The target was a winged helix-turn-helix transcriptional regulator from Bacteroides, possibly a single domain of it.

Target sequence: MFTVIFKRGISIKNDTVNDTVNSKEQEVLNIIKQYPGLNSSKIAGLIGKSVPTAKRYLNSLVKLGLIEFRGAQKTGGYYLV

Starting nanobody (VHH), numbered sequentially along the chain: QVKLEESGGGLVQAGGSLRLSCAASGRISSIFFIGWFRQTPGKERELVAAIILDNDRPHYADSVKGRFTISRDNAKSTVYLQMNSLKPEDTAVYYCAAWDDVIEEYYWGPGTQVTVSS

The predicted pose of the binder on its target:
Amino acid sequence: MFTVIFKRGISIKNDTVNDTVNSKEQEVLNIIKQYPGLNSSKIAGLIGKSVPTAKRYLNSLVKLGLIEFRGAQKTGGYYLV
Amino acid sequence: QVKLEESGGGLVQAGGSLRLSCAASGRISSIFFIGWFRQTPGKERELVAAIILDNDRPHYADSVKGRFTISRDNAKSTVYLQMNSLKPEDTAVYYCAAWDDVIEEYYWGPGTQVTVSS
Repeated sequence: MFTVIFKRGISIKNDTVNDTVNSKEQEVLNIIKQYPGLNSSKIAGLIGKSVPTAKRYLNSLVKLGLIEFRGAQKTGGYYLV
Repeated sequence: QVKLEESGGGLVQAGGSLRLSCAASGRISSIFFIGWFRQTPGKERELVAAIILDNDRPHYADSVKGRFTISRDNAKSTVYLQMNSLKPEDTAVYYCAAWDDVIEEYYWGPGTQVTVSS
């Protein structure tokens, strides 16, 4: 039973990932996975985008429940949920 | 202000190797990373690899992981990109880049062409 659900989930997951997270958002997720605790400015530099653009990606990922910000504004950073 | 000069580009057969160098001069104390971006015509620059200067942590794009190695010579403020097992899709202009995350500004080198023939 769970195997059948995972097969359907894999198919639905592929479509959902394509609709939910674009390639730049996936790049941001990968960076946060490898380097937890980076702030938006540091992440912006690593993806080659403006800080406002990076914040849009980060906000989208927060709204999706995939990442969260921890700590104070100046000393905190982003983590995977 | 930081000045970056890269070297080591050229033409190489698929499966071959190249080593890029980036000499950094000026005030690097505020720089978060030095690394490499690459660009093909009609596409945006993309990160290839970065070395985070506070503890020399390397970061790689998935497409180059396991094939490319970034390293730093602390004595000379030089960053190296060793590119092994090169593929035709690695063909691009490679730019050395430094990110100052306080003033939120890139410093870029002039770029070096890497061409990988099949």

All structures and binding effects described here were computed, not measured.

The binder with I52K was predicted to bind the target far less avidly than the starting design. In the binder's CDR2, I52 had rested against Y35, a loop residue of the target. With lysine there, no reliable pose emerged. A charged side chain was probably a poor substitute for a nonpolar one beside this aromatic ring, and the starting sequence remained the working design.

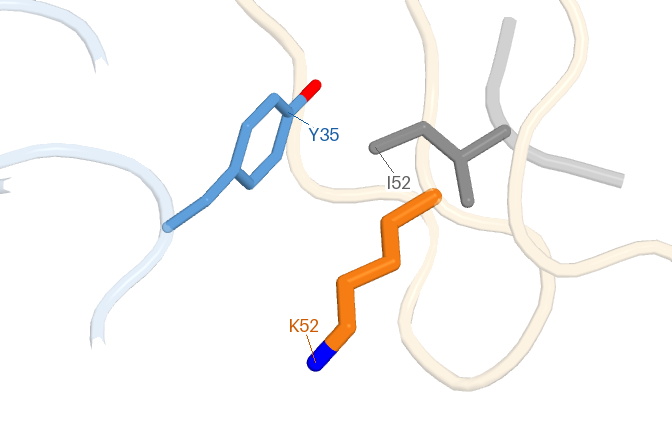
The I52K replacement beside target Y35, with the old side chain in gray, the new one in orange and target residues in blue. In every panel, a dashed line is a polar contact in that particular model; the text goes by what most predictions agree on, which may be fewer bonds.

As a variant of the working design, Y106N was a stronger predicted binder, and it was carried forward. The CDR3 tyrosine had lain against target G45 and G48 and hydrogen-bonded to their backbones, whereas asparagine kept only the bond to G45. Elsewhere, framework F37 gained packing against target L46 and I47, and framework R45 formed a backbone hydrogen bond with target K24, although bonds involving target Y35 and S41 were lost. Removing the large ring may have let the framework settle closer to the target.

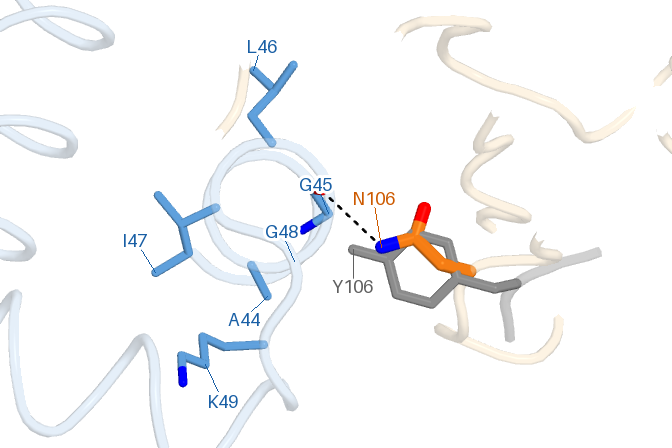
Y106N with target residues A44 through K49.

The combination R57I/P58T/E104D/N106Y seemed to hurt modelled binding severely and was dropped. In CDR2, R57 had covered target Y35 and hydrogen-bonded to the backbone of Q34. Isoleucine hardly reached Y35, though T58 made a backbone bond with Q34. In CDR3, D104 preserved the glutamate's contacts with target S41 and V51. Tyrosine returned at 106, and the recently gained F37 and R45 contacts disappeared. That fitted the previous result, but the loss could not be assigned to any one replacement.

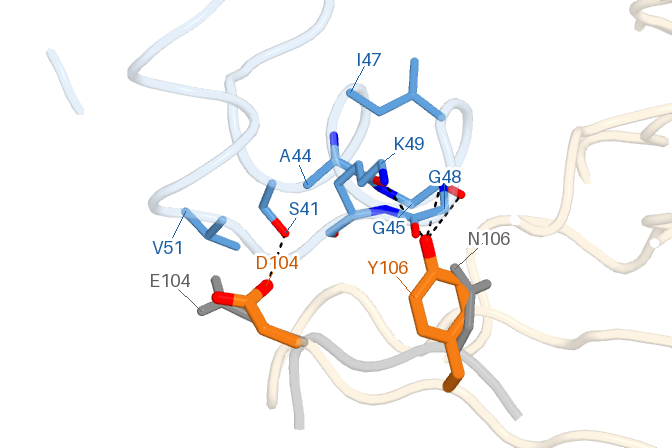
N106Y and E104D near target S41, G45, G48, K49 and V51.

Following F33A, predicted binding to the target was sharply reduced, so phenylalanine stayed. This CDR1 ring had packed against G45 and L46 on a target helix, while alanine only grazed L46. Binder F37 also lost touch with that leucine. Because glycine has no side chain, it leaves a patch of helix exposed for a flat ring to cover, and alanine was presumably too small to do so.

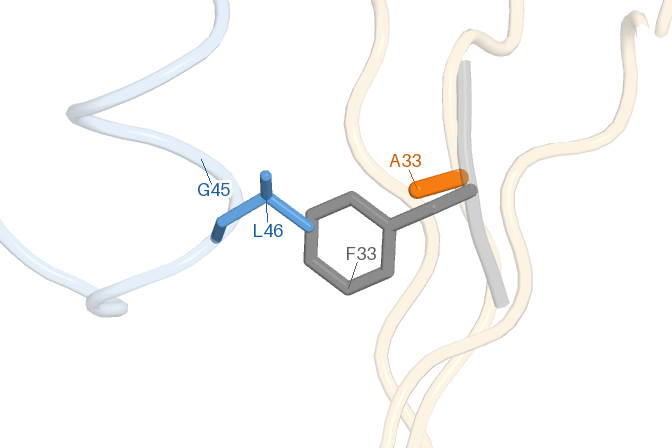
F33A beside target G45 and L46.

The binder with H59F was expected to bind more avidly than the working design and took its place. The CDR2 histidine had touched target I31 and Q34 and hydrogen-bonded to Q34. Phenylalanine gave up that bond but spread across N30, I31, Q34 and Y35, while binder F32 lost its contact with target L46. The wider packing accompanied the gain, though this comparison did not establish it as the cause.

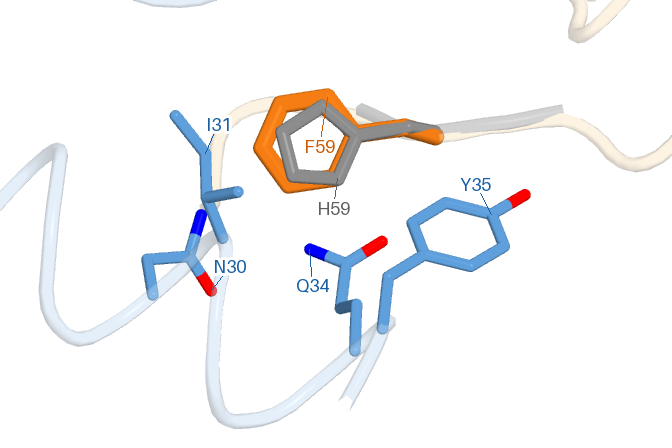
H59F with target N30, I31, Q34 and Y35.

The F33L variant was a weaker predicted binder than the working design and was not kept. Leucine still met target L46 but no longer covered G45. Binder F59 shifted from target I31 toward L38 and L46, and framework L47 picked up I31. Nonpolar character alone was apparently insufficient at position 33, where a branched side chain could not reproduce the flat face of phenylalanine.

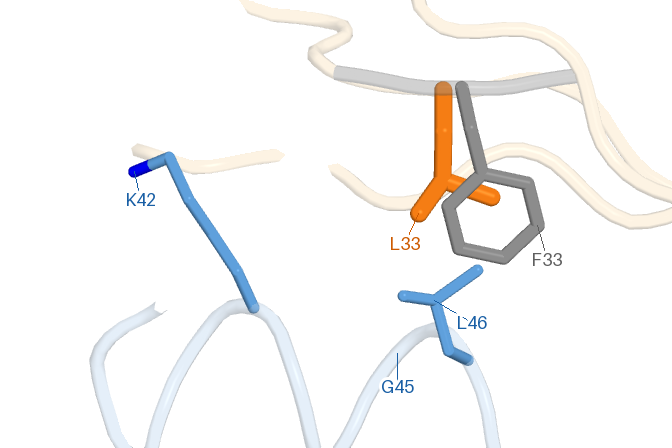
F33L near target K42, G45 and L46.

N106T seemed not to matter for computed binding, and asparagine was retained. Threonine lost the hydrogen bond to the backbone of target G45 and made no lasting contact of its own. Binder W99, in CDR3, also lost its bond to target S41 and its packing on A44. The asparagine's hydrogen bond therefore appeared dispensable, suggesting that its earlier advantage had come from removing tyrosine.

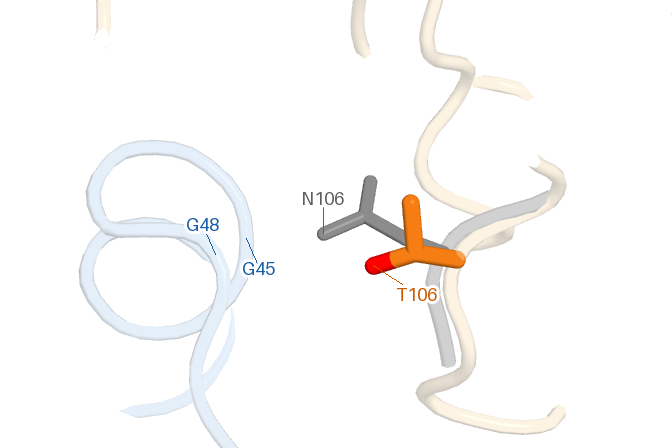
N106T beside target G45 and G48.

Following D101E, predicted binding was essentially unaltered, and the working design kept aspartate. Both acids at this CDR3 position formed a salt bridge with target K42. Around them, binder W99 traded its contacts with target S41, A44 and V51 for packing against K42, and binder L47 reached target I31. The long, flexible lysine could probably accommodate an acidic partner of either length.

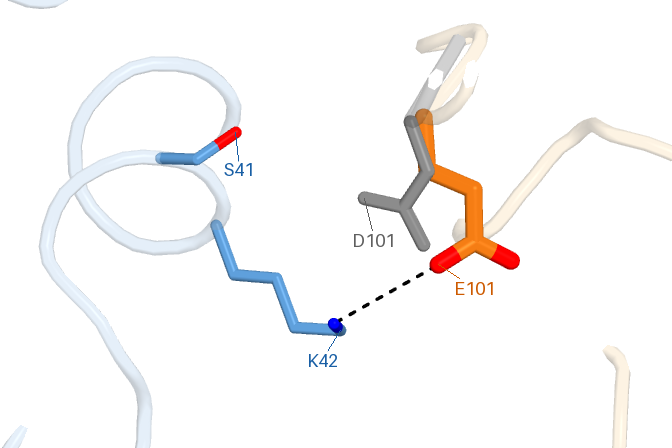
D101E with target S41 and K42.

The binder with I28T/D56G/E104Y/N106H was predicted to bind more avidly than the working design, and all four replacements were carried forward. Positions 28 in CDR1 and 56 in CDR2 had no persistent target contact before or after. Y104 exchanged the glutamate's hydrogen bond to target S41 for packing against it and stayed on V51. H106 kept the bond to the backbone of target G45 and added packing on G45, G48 and K49.

Nearby, binder F32 regained target L46, D101 hydrogen-bonded to target S41, and the bond from W99 moved to that serine's backbone. Fuller coverage of the helix and the following loop may have helped, but no single replacement could be credited.

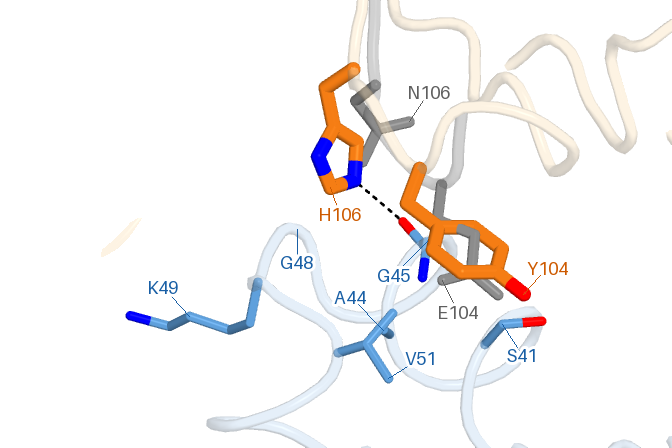
N106H and E104Y near target S41, A44, G45, G48, K49 and V51.

As a variant of the working design, F33M/F59W/W99R/Y104F was a far weaker predicted binder and was discarded. No dependable pose was obtained, so there were no new contacts to compare. The mutant altered the rings that had covered target G45 and L46 (F33), I31 and Q34 (F59), and S41 and V51 (Y104). It also put a positive charge in place of W99, which had spanned target S41, A44, G45 and V51. Losing F33 or W99 was a plausible cause, but the effects could not be separated.

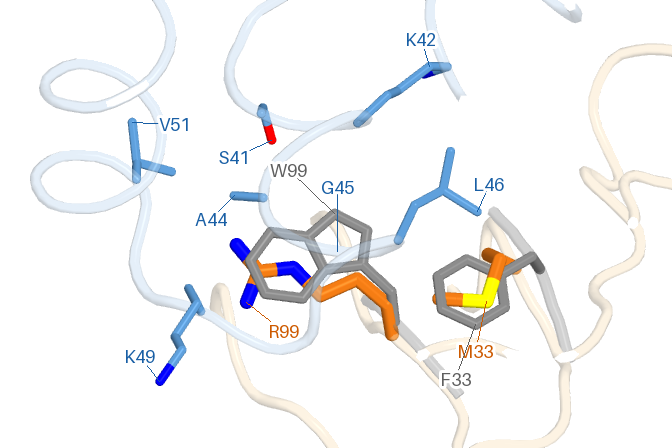
W99R and F33M near target S41, K42, A44, G45, L46 and V51.

H106Y seemed to hurt predicted binding, so histidine remained. Tyrosine extended the hydrogen bonding from the backbone of target G45 to those of A44, G48 and K49. However, it lost the histidine's packing on K49, and binder W99 no longer packed on A44. Tyrosine had now fared worse than both asparagine and histidine, perhaps because its bulk disturbed the fit of neighboring residues. Extra hydrogen bonds did not guarantee a better outcome.

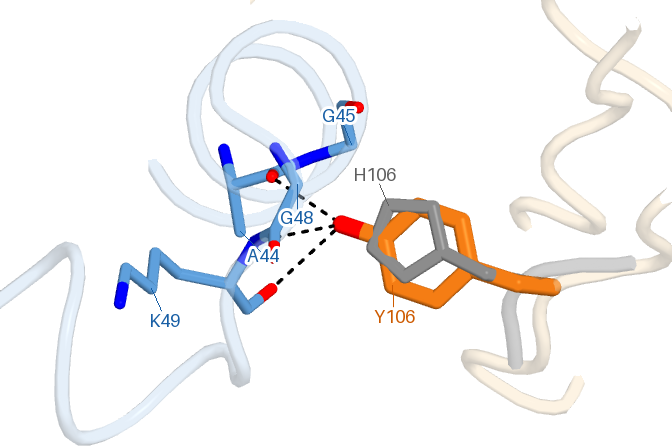
H106Y with target A44, G45, G48 and K49.

Following A50G, modelled binding was reduced, and alanine was kept. This CDR2 residue had only brushed target L46, and glycine only brushed Y35. Binder F33 lost its packing on target G45, despite new backbone hydrogen bonds involving target E27 and Y35 and relief of a like-charge approach between binder E46 and target E27. The alanine probably acted indirectly, by supporting F33 or stiffening the local backbone.

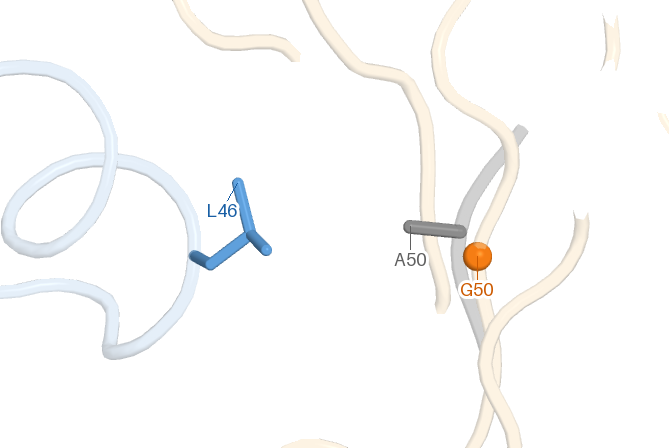
A50G near target L46.

The binder with Y104H was expected to bind about as avidly as the working design, which stayed unchanged. Histidine packed against target S41 and V51 just as tyrosine had, and no other contacts changed. The smaller ring apparently covered this spot adequately, with no need for the tyrosine hydroxyl.

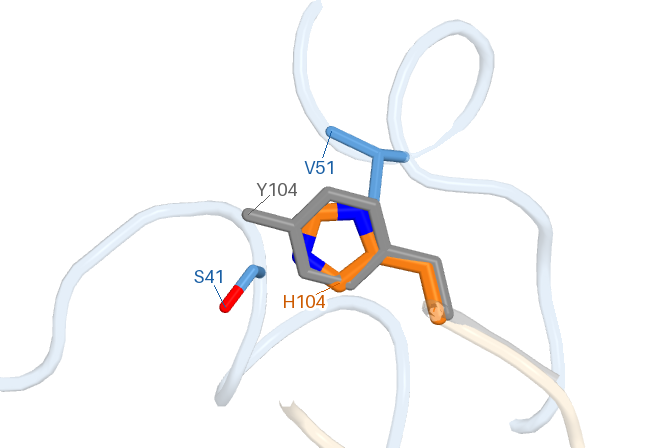
Y104H beside target S41 and V51.

The F33W variant was a much weaker predicted binder than the working design and was set aside. Tryptophan still packed on target G45 and L46, but binder F32 lost target L46 and binder W99 lost target A44. These modest changes did not fully explain so large a drop. Together with the alanine and leucine mutants, the result suggested a snug site that suited phenylalanine, with the larger indole crowding its neighbors.

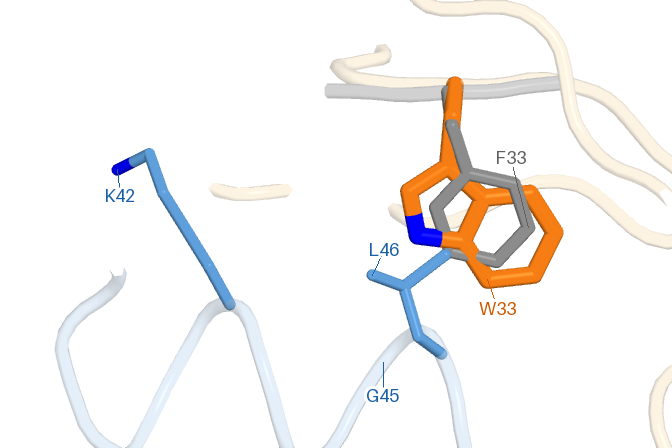
F33W near target K42, G45 and L46.

F59Y seemed to make little difference to predicted binding, and phenylalanine was retained. In the current working design, F59 packed on target I31 and Q34, and tyrosine did the same. The added hydroxyl found no hydrogen-bonding partner on the target and was apparently tolerated without contributing.

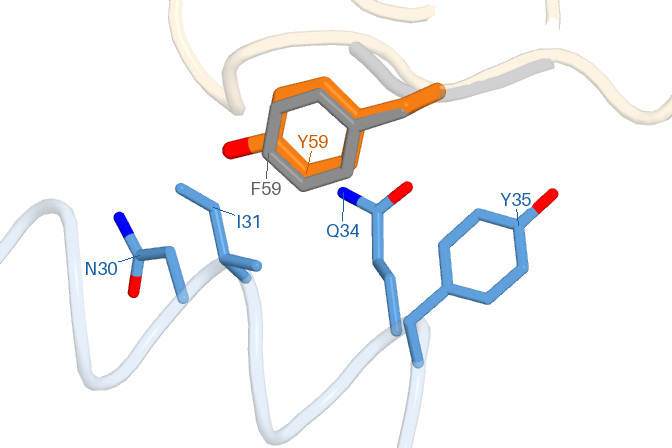
F59Y with target N30, I31, Q34 and Y35.

Following F59N, computed binding was about the same, and the replacement was not adopted. Asparagine lost target I31 but stayed against Q34 and hydrogen-bonded to it, so a polar contact may have offset the lost packing. Position 59 thus did not require an aromatic ring. Histidine had also bonded to Q34, in an earlier background, and the contacts left its poorer showing unexplained.

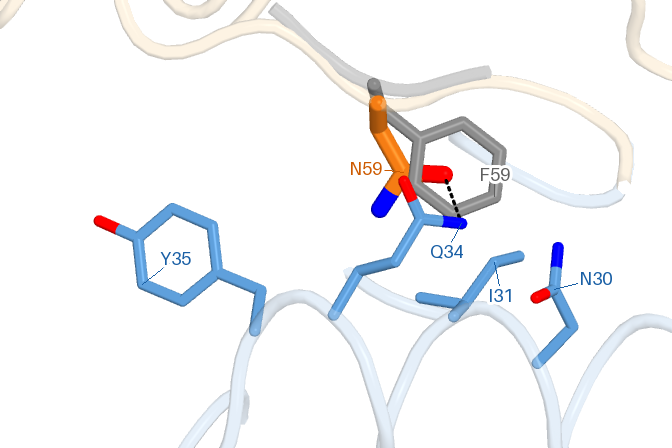
F59N with target N30, I31, Q34 and Y35.

The binder with H106S was predicted to bind about as avidly as the working design, which kept histidine. Serine made no sustained target contact, giving up both the bond to the backbone of target G45 and the packing on G45, G48 and K49. As with threonine, losing these contacts cost little. This cast doubt on H106 as the source of the gain when it arrived alongside three other replacements.

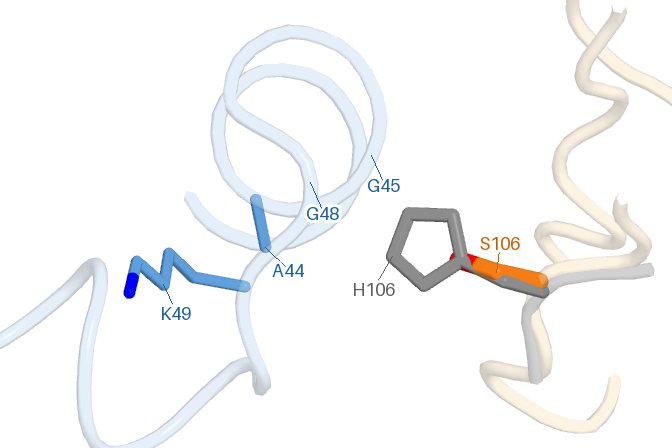
H106S near target A44, G45, G48 and K49.

The best design overall carried I28T/D56G/H59F/E104Y/Y106H relative to the start. It had a confidently modelled interface and far better predicted binding than the starting nanobody.

Final sequence: QVKLEESGGGLVQAGGSLRLSCAASGRTSSIFFIGWFRQTPGKERELVAAIILDNGRPFYADSVKGRFTISRDNAKSTVYLQMNSLKPEDTAVYYCAAWDDVIYEHYWGPGTQVTVSS

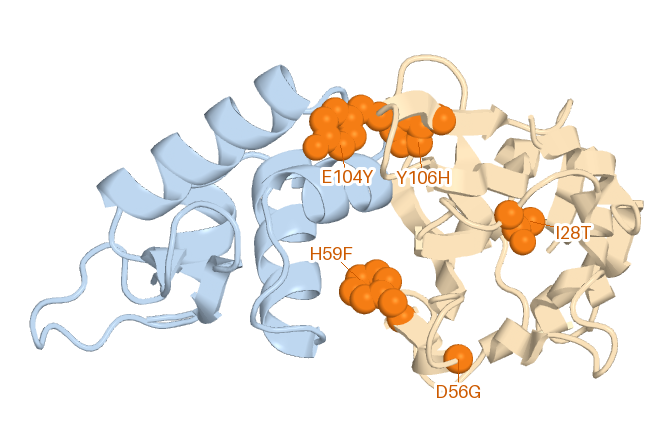
The final complex, with the target in pale blue, the binder in pale orange and the side chains that differ from the start as orange spheres.

For this target, the predictions favored close, nonpolar coverage of the helical patch around G45 and L46. Binder position 33 was especially demanding, preferring phenylalanine to both smaller and larger side chains, and position 50 preferred alanine to glycine. Binder F32, F37 and L47 also surrounded target L46, while W99 spanned target S41, A44, G45 and V51, although none of these four was tested alone. Against target Y35, the predictions favored nonpolar I52, with R57 packing on the same ring.

Other positions allowed more choice. Either acid at binder position 101 paired with target K42, and framework E44, which was never varied, formed a salt bridge with target K49. Tyrosine or histidine at 104 served against target S41 and V51. Phenylalanine, tyrosine or asparagine at 59 suited target Q34, and position 106 accepted small polar residues or histidine, with or without direct contact.

The predictions argued against lysine at 52, glycine at 50, tyrosine at 106, and alanine, leucine or tryptophan at 33. Overall, they favored preserving the fit around target G45, L46 and Y35 over accumulating hydrogen bonds.